# Sequence changes in a nanobody directed at a YCII-related protein

The target was a YCII-related domain-containing protein from Nocardiaceae.

Target sequence: MTVYAVQYRYSPELAGERQSARPQHNEWLQSLIARGTALCTGPFADGSGGLLIFESPSRLDLDEILAGDPFSVHNLIHETVIHEWKPLHGRVG

Starting nanobody, numbered sequentially rather than by an antibody scheme: QVQLVESGGGLVQPGGSLRLSCAASGFTITKYYMGWYRQAPGKQRELVARFYSSGGTEYADSVKGRFTISGDNAKNTVYLQMNSLKPEDTAVYYCNANLVEEGPIYRMTSYWGQGTQVTVSS

This is the structural model for those sequences.
């Protein structure tokens, strides 16, 4: 199992569309949190994007998980950046 | 810097055909996928068809068998051939390009065209 830091960046032009899809996006996140796949997720305070911390066996498995995000399904994310992450201190989610 | 130039929209009778094209410029990335989304009044934007630079394609169920997407990697251009058009195909069609940088840090960036109107009415 590897931990991944996934950062979304949102363009302001699609804010209305994201607001419409947010209930489905939150349901998707909550199901992954309940399964232990998502460790911690949340939007940036300025609304410019979000940070999603996942645990996954591989990058291919992560790609499959992320493809299920309603924000991805409706193509509402301007930029996605993924780092493999080594959490050393504190707790995540 | 990345620009998407759309063409081919217009007014057509039911059963007619249109061909949309979208050329992307301003990037040097070797992996991408491009496609078309559409938005009818009062509805959410939905995927119509997608072309992957690897040669793969994907279609919405509502257009399978009527629409064909193809790509020209040398020109970074995709085409949507729209046949047997129906009034429910009436929408603004948006070109979308997703550019992938792979390396120690994975980055994918999504760009949108301004949209082109397709109207199918008798």
């Amino acid at each position: 199992m590897t931990v991944y830091a996934v950062q979304y960046r949102y363009s302001p032009e699609l804010a209305g569309e994201r607001q419409s899809a947010r209930p489905q996006h939150n349901e998707w996140l909550q199901s992954l949190i309940a399964r232990g796949t998502a460790l911690c997720t949340g939007p940036f305070a300025d609304g410019s994007g979000g940070l999603l911390i996942f645990e996954s066996p591989s990058r291919l498995d992560l790609d499959e998980i992320l493809a299920g995000d309603p924000f991805s399904v409706h193509n509402l994310i301007h930029e996605t950046v993924i780092h493999e992450w080594k959490p050393l201190h504190g707790r995540v989610g | 810097q990345v620009q998407l130039v759309e063409s081919g929209g217009g007014l057509v009778q039911p059963g007619g055909s249109l061909r949309l094209s979208c050329a992307a410029s301003g990037f040097t990335i070797t992996k991408y996928y491009m496609g078309w989304y559409r938005q009818a009044p009062g509805k959410q934007r939905e995927l119509v068809a997608r072309f992957y630079s690897s040669g793969g394609t994907e279609y919405a169920d509502s257009v399978k068998g009527r629409f064909t997407i193809s790509g020209d990697n040398a020109k970074n251009t995709v085409y949507l051939q729209m046949n047997s058009l129906k009034p429910e195909d009436t929408a603004v069609y948006y070109c979308n390009a997703n550019l992938v940088e792979e390396g120690p840090i994975y980055r994918m960036t999504s760009y949108w065209g301004q949209g082109t109107q397709v109207t199918v009415s008798s």

All structures and effects were computed rather than measured, each effect reflecting how a structure prediction model rated the interface.

(1) The first variant changed the binder's CDR3 from N to S at position 96, S to W at position 110 and Y to I at position 111. It scored far below the starting design, which remained the parent sequence. N96 and S110 had hydrogen-bonded to target N75, while S110 and Y111 lay against target H78. The variant could not be placed reliably, so lost bonds and crowding by tryptophan were only possible explanations.

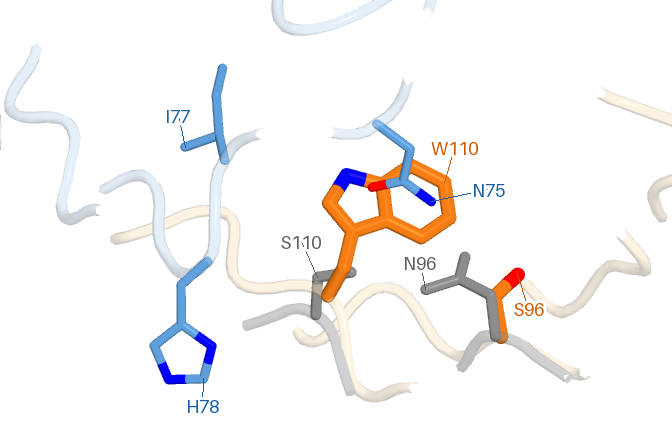
S to W at position 110 and N to S at position 96, overlaid on the parent pose, with old side chains in gray, new ones in orange and target N75, I77 and H78 in blue. Dashes in these pictures mark polar contacts in a single prediction; some don't hold up in repeat predictions, and the text doesn't count them.

(2) Changing N to F at position 98, also in CDR3, gave a poorer predicted binder. N98 had only grazed target N75, and the phenylalanine variant had no dependable binding geometry. A large nonpolar ring may have been ill suited to the polar groups gathered around that target amide.

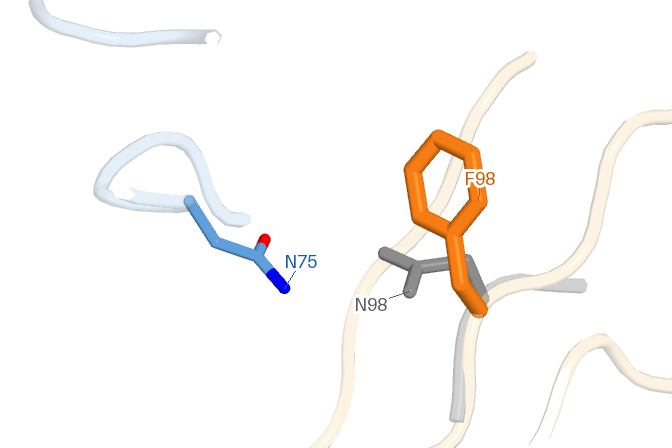
N to F at position 98, beside target N75.

(3) With N to Q at position 98, Y to Q at position 106 and R to K at position 107, the modelled interaction became much weaker. In the parent sequence, Y106 rested against target R59 and I82, and R107 contacted target V81 and formed a salt bridge with E79. The new contacts were uncertain. Lysine preserved the charge, but losing the aromatic ring or the guanidinium group could have cost packing surface.

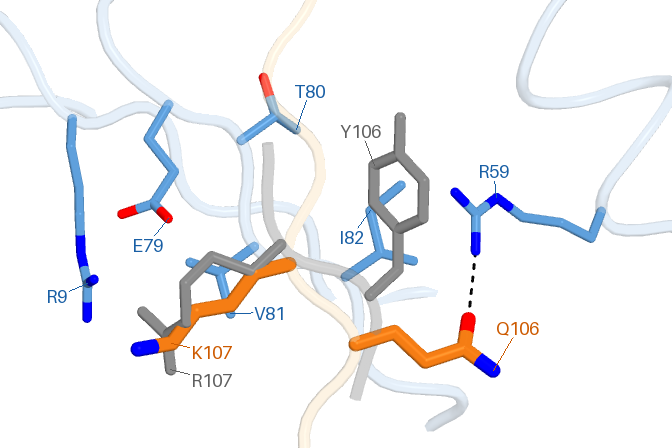
Y to Q at position 106 and R to K at position 107, with target residues including R59, E79, V81 and I82.

(4) A change of I to S at position 29, in CDR1, left the prediction about the same and was not retained. Neither residue made a persistent contact with the target, which probably explained why so different a side chain was tolerated.

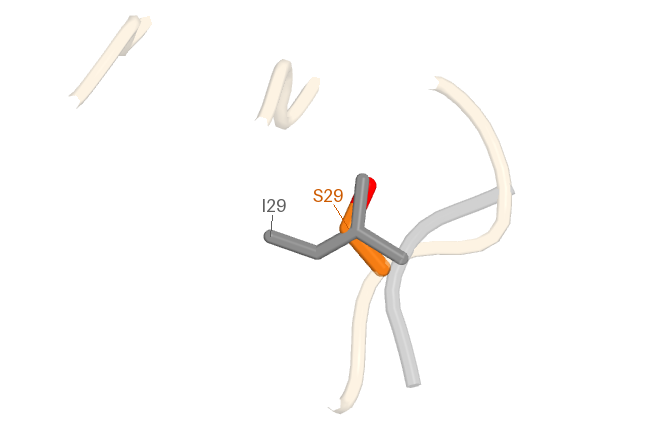
I to S at position 29, with no target residue near enough to be drawn.

(5) The next variant combined N to L at position 98, T to I at position 109 and Y to L at position 111, and was predicted to destabilize the complex greatly. T109 and Y111 had both touched target H78, with N98 at the margin of target N75. All three changes replaced polar groups with aliphatic ones, but no trustworthy arrangement emerged and their individual effects could not be separated.

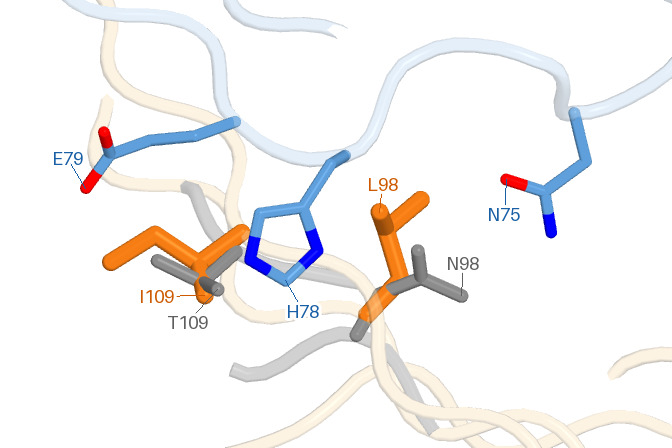
T to I at position 109 and N to L at position 98, overlaid on the parent pose near target N75, H78 and E79.

(6) On its own, S to R at position 110 scored below the parent sequence. The serine had sat against target H78, sharing a main-chain hydrogen bond with it and also bonding to target N75. Although the variant's placement was unresolved, a long, charged arginine plausibly fitted badly where the two backbones ran so close.

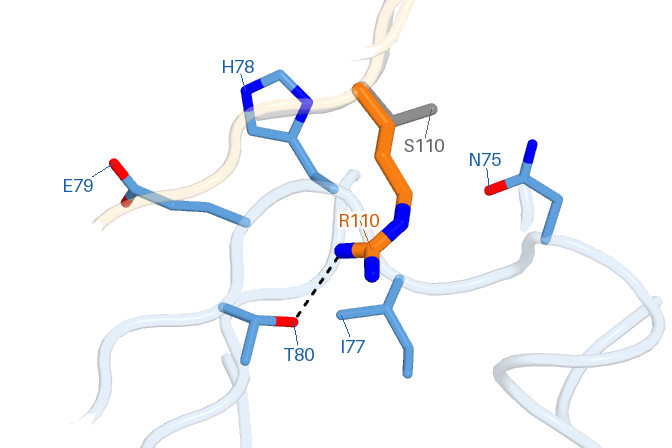
S to R at position 110, with target N75 and I77 to T80.

(7) Together, N to F at position 98, Y to E at position 106 and Y to L at position 111 made a much poorer predicted binder. The lost tyrosines had contacted target R59 and I82 (Y106) and H78 (Y111). Glutamate might in principle have paired with R59, but there was no reliable structure to support this. The drop exceeded that for F98 alone, suggesting that at least one tyrosine mattered.

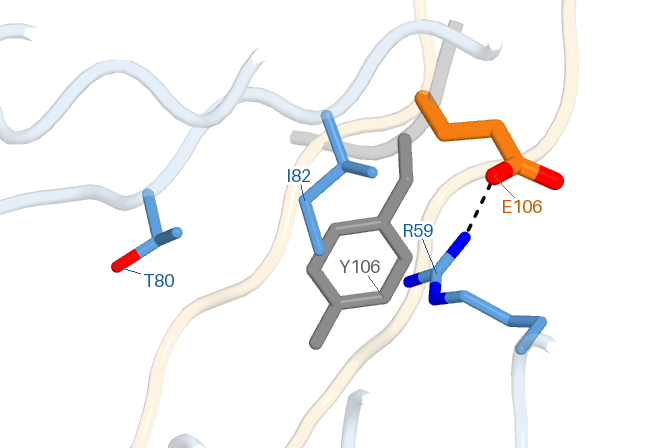
Y to E at position 106, with target R59, T80 and I82.

(8) Changing E to D at position 58, I to T at position 105 and S to T at position 110 sharply weakened the modelled interaction. E58, in CDR2, had no lasting target contact, whereas I105 leaned on target H83 and S110 engaged target N75 and H78. No convincing complex was obtained. The CDR3 changes were the likelier causes, since one made a hydrophobic contact more polar and the other added a branch beside paired backbones.

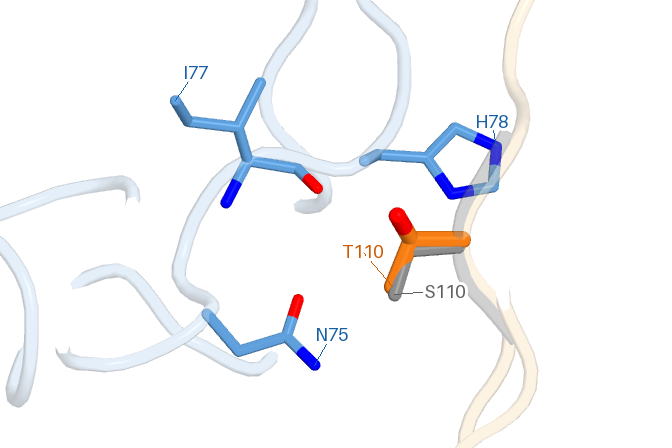
S to T at position 110, overlaid on the parent pose near target N75, I77 and H78.

(9) A variant carrying only N to E at position 96 scored far below the parent sequence. N96 had formed a hydrogen bond with target N75, and its replacement left the binding geometry undefined. Glutamate is longer, negatively charged and unable to donate a side-chain hydrogen bond, any of which could have upset a pairing between two neutral amides.

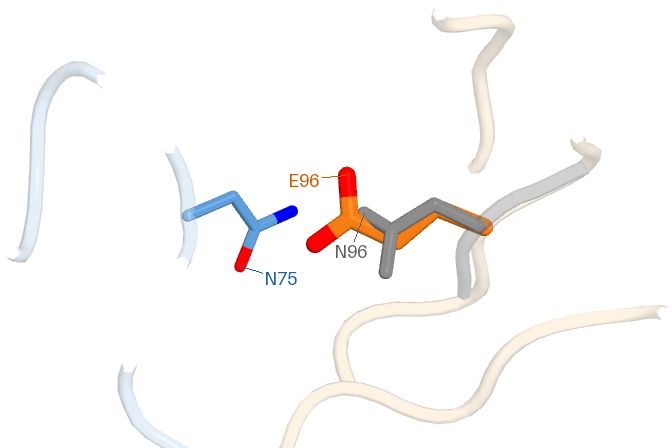
N to E at position 96, overlaid on the parent pose beside target N75.

(10) Changing T to V at position 109 gave a comparable predicted binder, and the parent sequence was kept. Valine, similar in shape to threonine, preserved the contact with target H78 and also reached E79. The threonine hydroxyl therefore appeared dispensable, although the added contact brought no clear benefit.

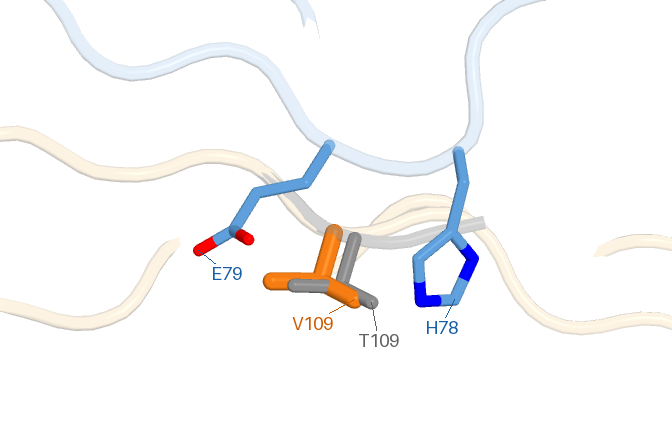
T to V at position 109, with target H78 and E79.

(11) The combination of I to F at position 29, T to I at position 109 and S to T at position 110 was predicted to destabilize the complex. I29 had lain outside the interface, while T109 and S110 both met target H78; their replacements could not be located with confidence. Threonine at 110 had now appeared in two poorer variants, consistent with a cost of branching there, though neither isolated it.

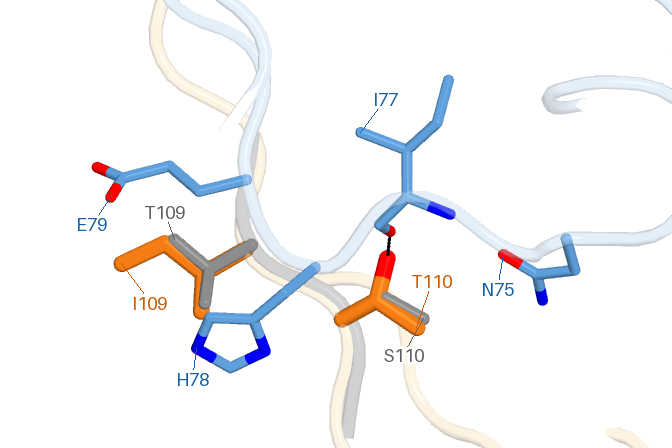
S to T at position 110 and T to I at position 109, with target N75, I77, H78 and E79.

(12) With S to N at position 110, the variant scored about level with the parent sequence and was not carried forward. Asparagine kept the serine's interactions with target N75 and H78 and added hydrogen bonds to the target backbone at N75 and I77. A compact polar residue thus seemed acceptable here, with the extra bonds perhaps only repaying the cost of removing the amide from water.

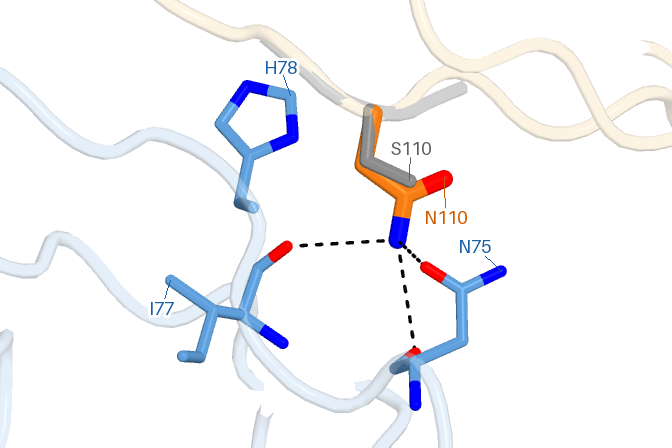
S to N at position 110, with target N75, I77 and H78.

(13) Changing I to L at position 105 produced a far poorer predicted binder. Isoleucine had packed against target H83, whereas the leucine variant found no well-defined placement. Because the two residues are isomers of similar hydrophobicity, the result pointed to shape: leucine branches one carbon farther from the backbone.

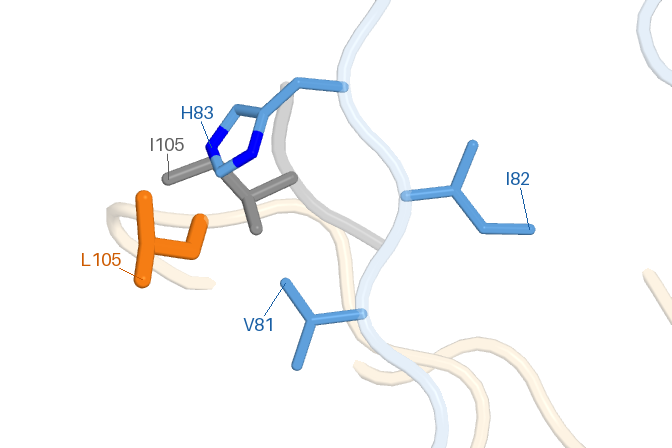
I to L at position 105, with target V81, I82 and H83.

(14) After changes of N to K at position 96, Y to S at position 106 and M to Q at position 108, the modelled interaction was much weaker. N96 had bonded to target N75, and Y106 and M108 had paired through their backbones with target I82 and T80, respectively. Such pairing needs no particular side chain, but whether it survived was unclear. The loss of the N96 amide or the Y106 ring offered plausible explanations.

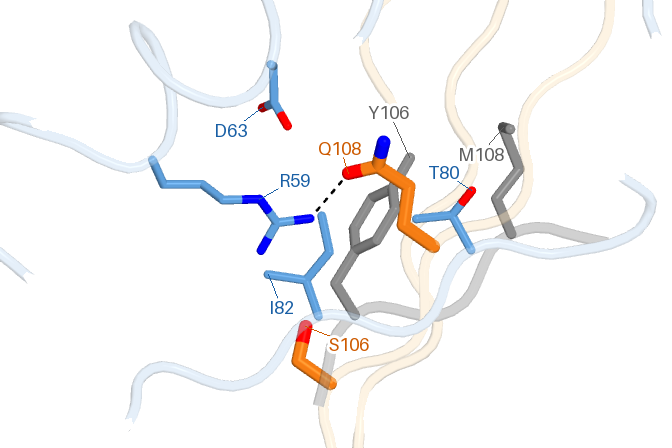
Y to S at position 106 and M to Q at position 108, with target R59, D63, T80 and I82.

(15) Changing I to V at position 105 produced a better predicted binder, which became the parent sequence. Valine contacted target H83 as isoleucine had, so the contacts alone did not explain the gain. Both residues, unlike leucine, branch at the beta carbon and favor an extended backbone, and the smaller valine may have fitted more easily beside the target strand.

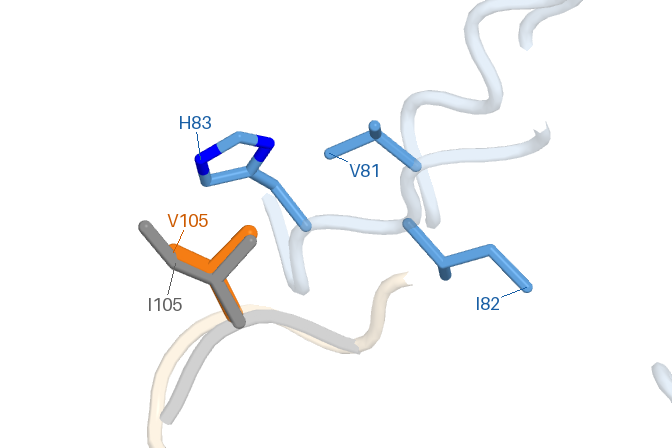
I to V at position 105, with target V81, I82 and H83.

(16) On the V105 background, K to I at position 31, Y to R at position 33 and T to I at position 109 were predicted to stabilize the complex greatly, and all three entered the parent sequence. In CDR1, position 31 had no steady target contact before or after. Y33 had also lacked one, but R33, a long and flexible hydrogen-bond donor, reached target N75 and the backbone of S72. Packing at position 109 moved from target H78 to E79. Elsewhere, framework Q44 gained contact with target E17 and hydrogen bonds to S20 and the G16 backbone, while binder S110 lost its bond to target N75. The arginine's bonds were an attractive explanation, but no variant tested that change alone.

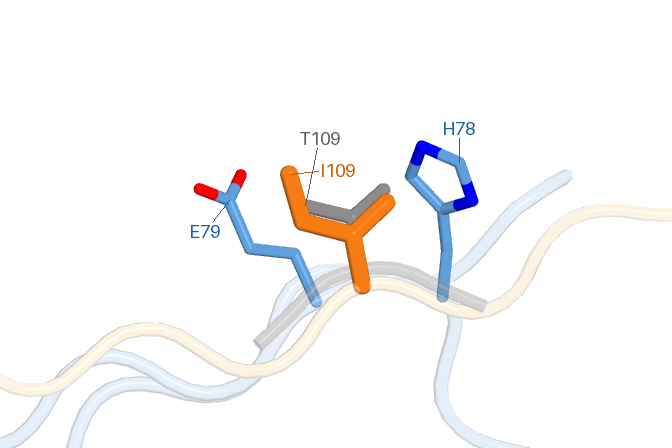
T to I at position 109, with target H78 and E79.

(17) A variant with N to K at position 96, E to L at position 102 and M to E at position 108 scored far below this new parent sequence and was discarded. N96 had bonded to target N75, E102 had formed a salt bridge with target R59, and M108 had paired with the backbone of target T80. The variant's contacts could not be established, but leucine could not have kept the salt bridge, and either newly introduced charge may have added to the cost.

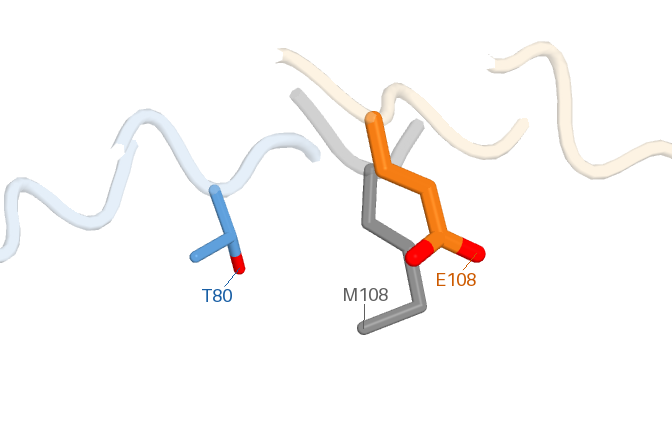
M to E at position 108, beside target T80.

The best design was variant 16, which carried I31, R33, V105 and I109. It was a far better predicted binder than the starting nanobody, and its interface was modelled with confidence.

Final sequence: QVQLVESGGGLVQPGGSLRLSCAASGFTITIYRMGWYRQAPGKQRELVARFYSSGGTEYADSVKGRFTISGDNAKNTVYLQMNSLKPEDTAVYYCNANLVEEGPVYRMISYWGQGTQVTVSS

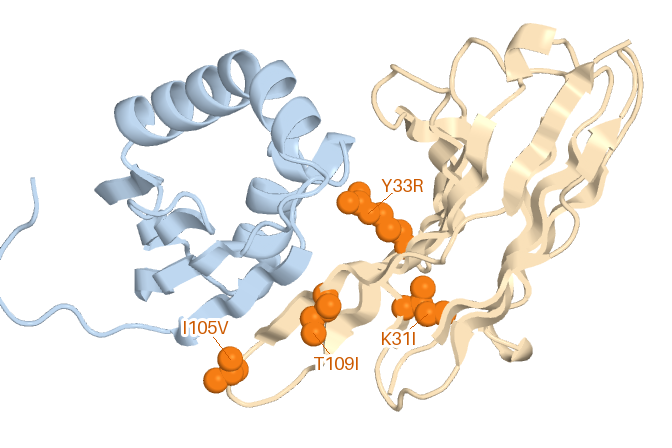
The whole final complex, with the target in pale blue, the binder in pale orange and side chains that differ from the start as orange spheres.

Overall, the predictions favored a binder whose CDR3 ran along the target strand from H78 to H83, with binder positions 106, 108 and 110 making backbone hydrogen bonds to target I82, T80 and H78. Along this stretch they favored a small, beta-branched hydrophobic residue at 105 against target H83, and accepted threonine, valine or isoleucine at 109 and a compact polar serine or asparagine at 110. The best design also kept an aromatic Y106 against target R59 and I82, and complementary charges at E102 and R107 facing target R59 and E79, although these positions were changed only in combination.

The other focus was target N75, which in the best model was surrounded by hydrogen-bonding side chains from binder R33, Y37, N96 and N98. Binder Q44 and R45 extended the interface to the target's L14 to S20 region, and binder R50 bonded to the backbone of target V73. The predictions argued against glutamate at 96, phenylalanine at 98, leucine at 105 and arginine at 110, each unfavorable on its own, and every variant that replaced N96, Y106 or Y111 was a much poorer predicted binder.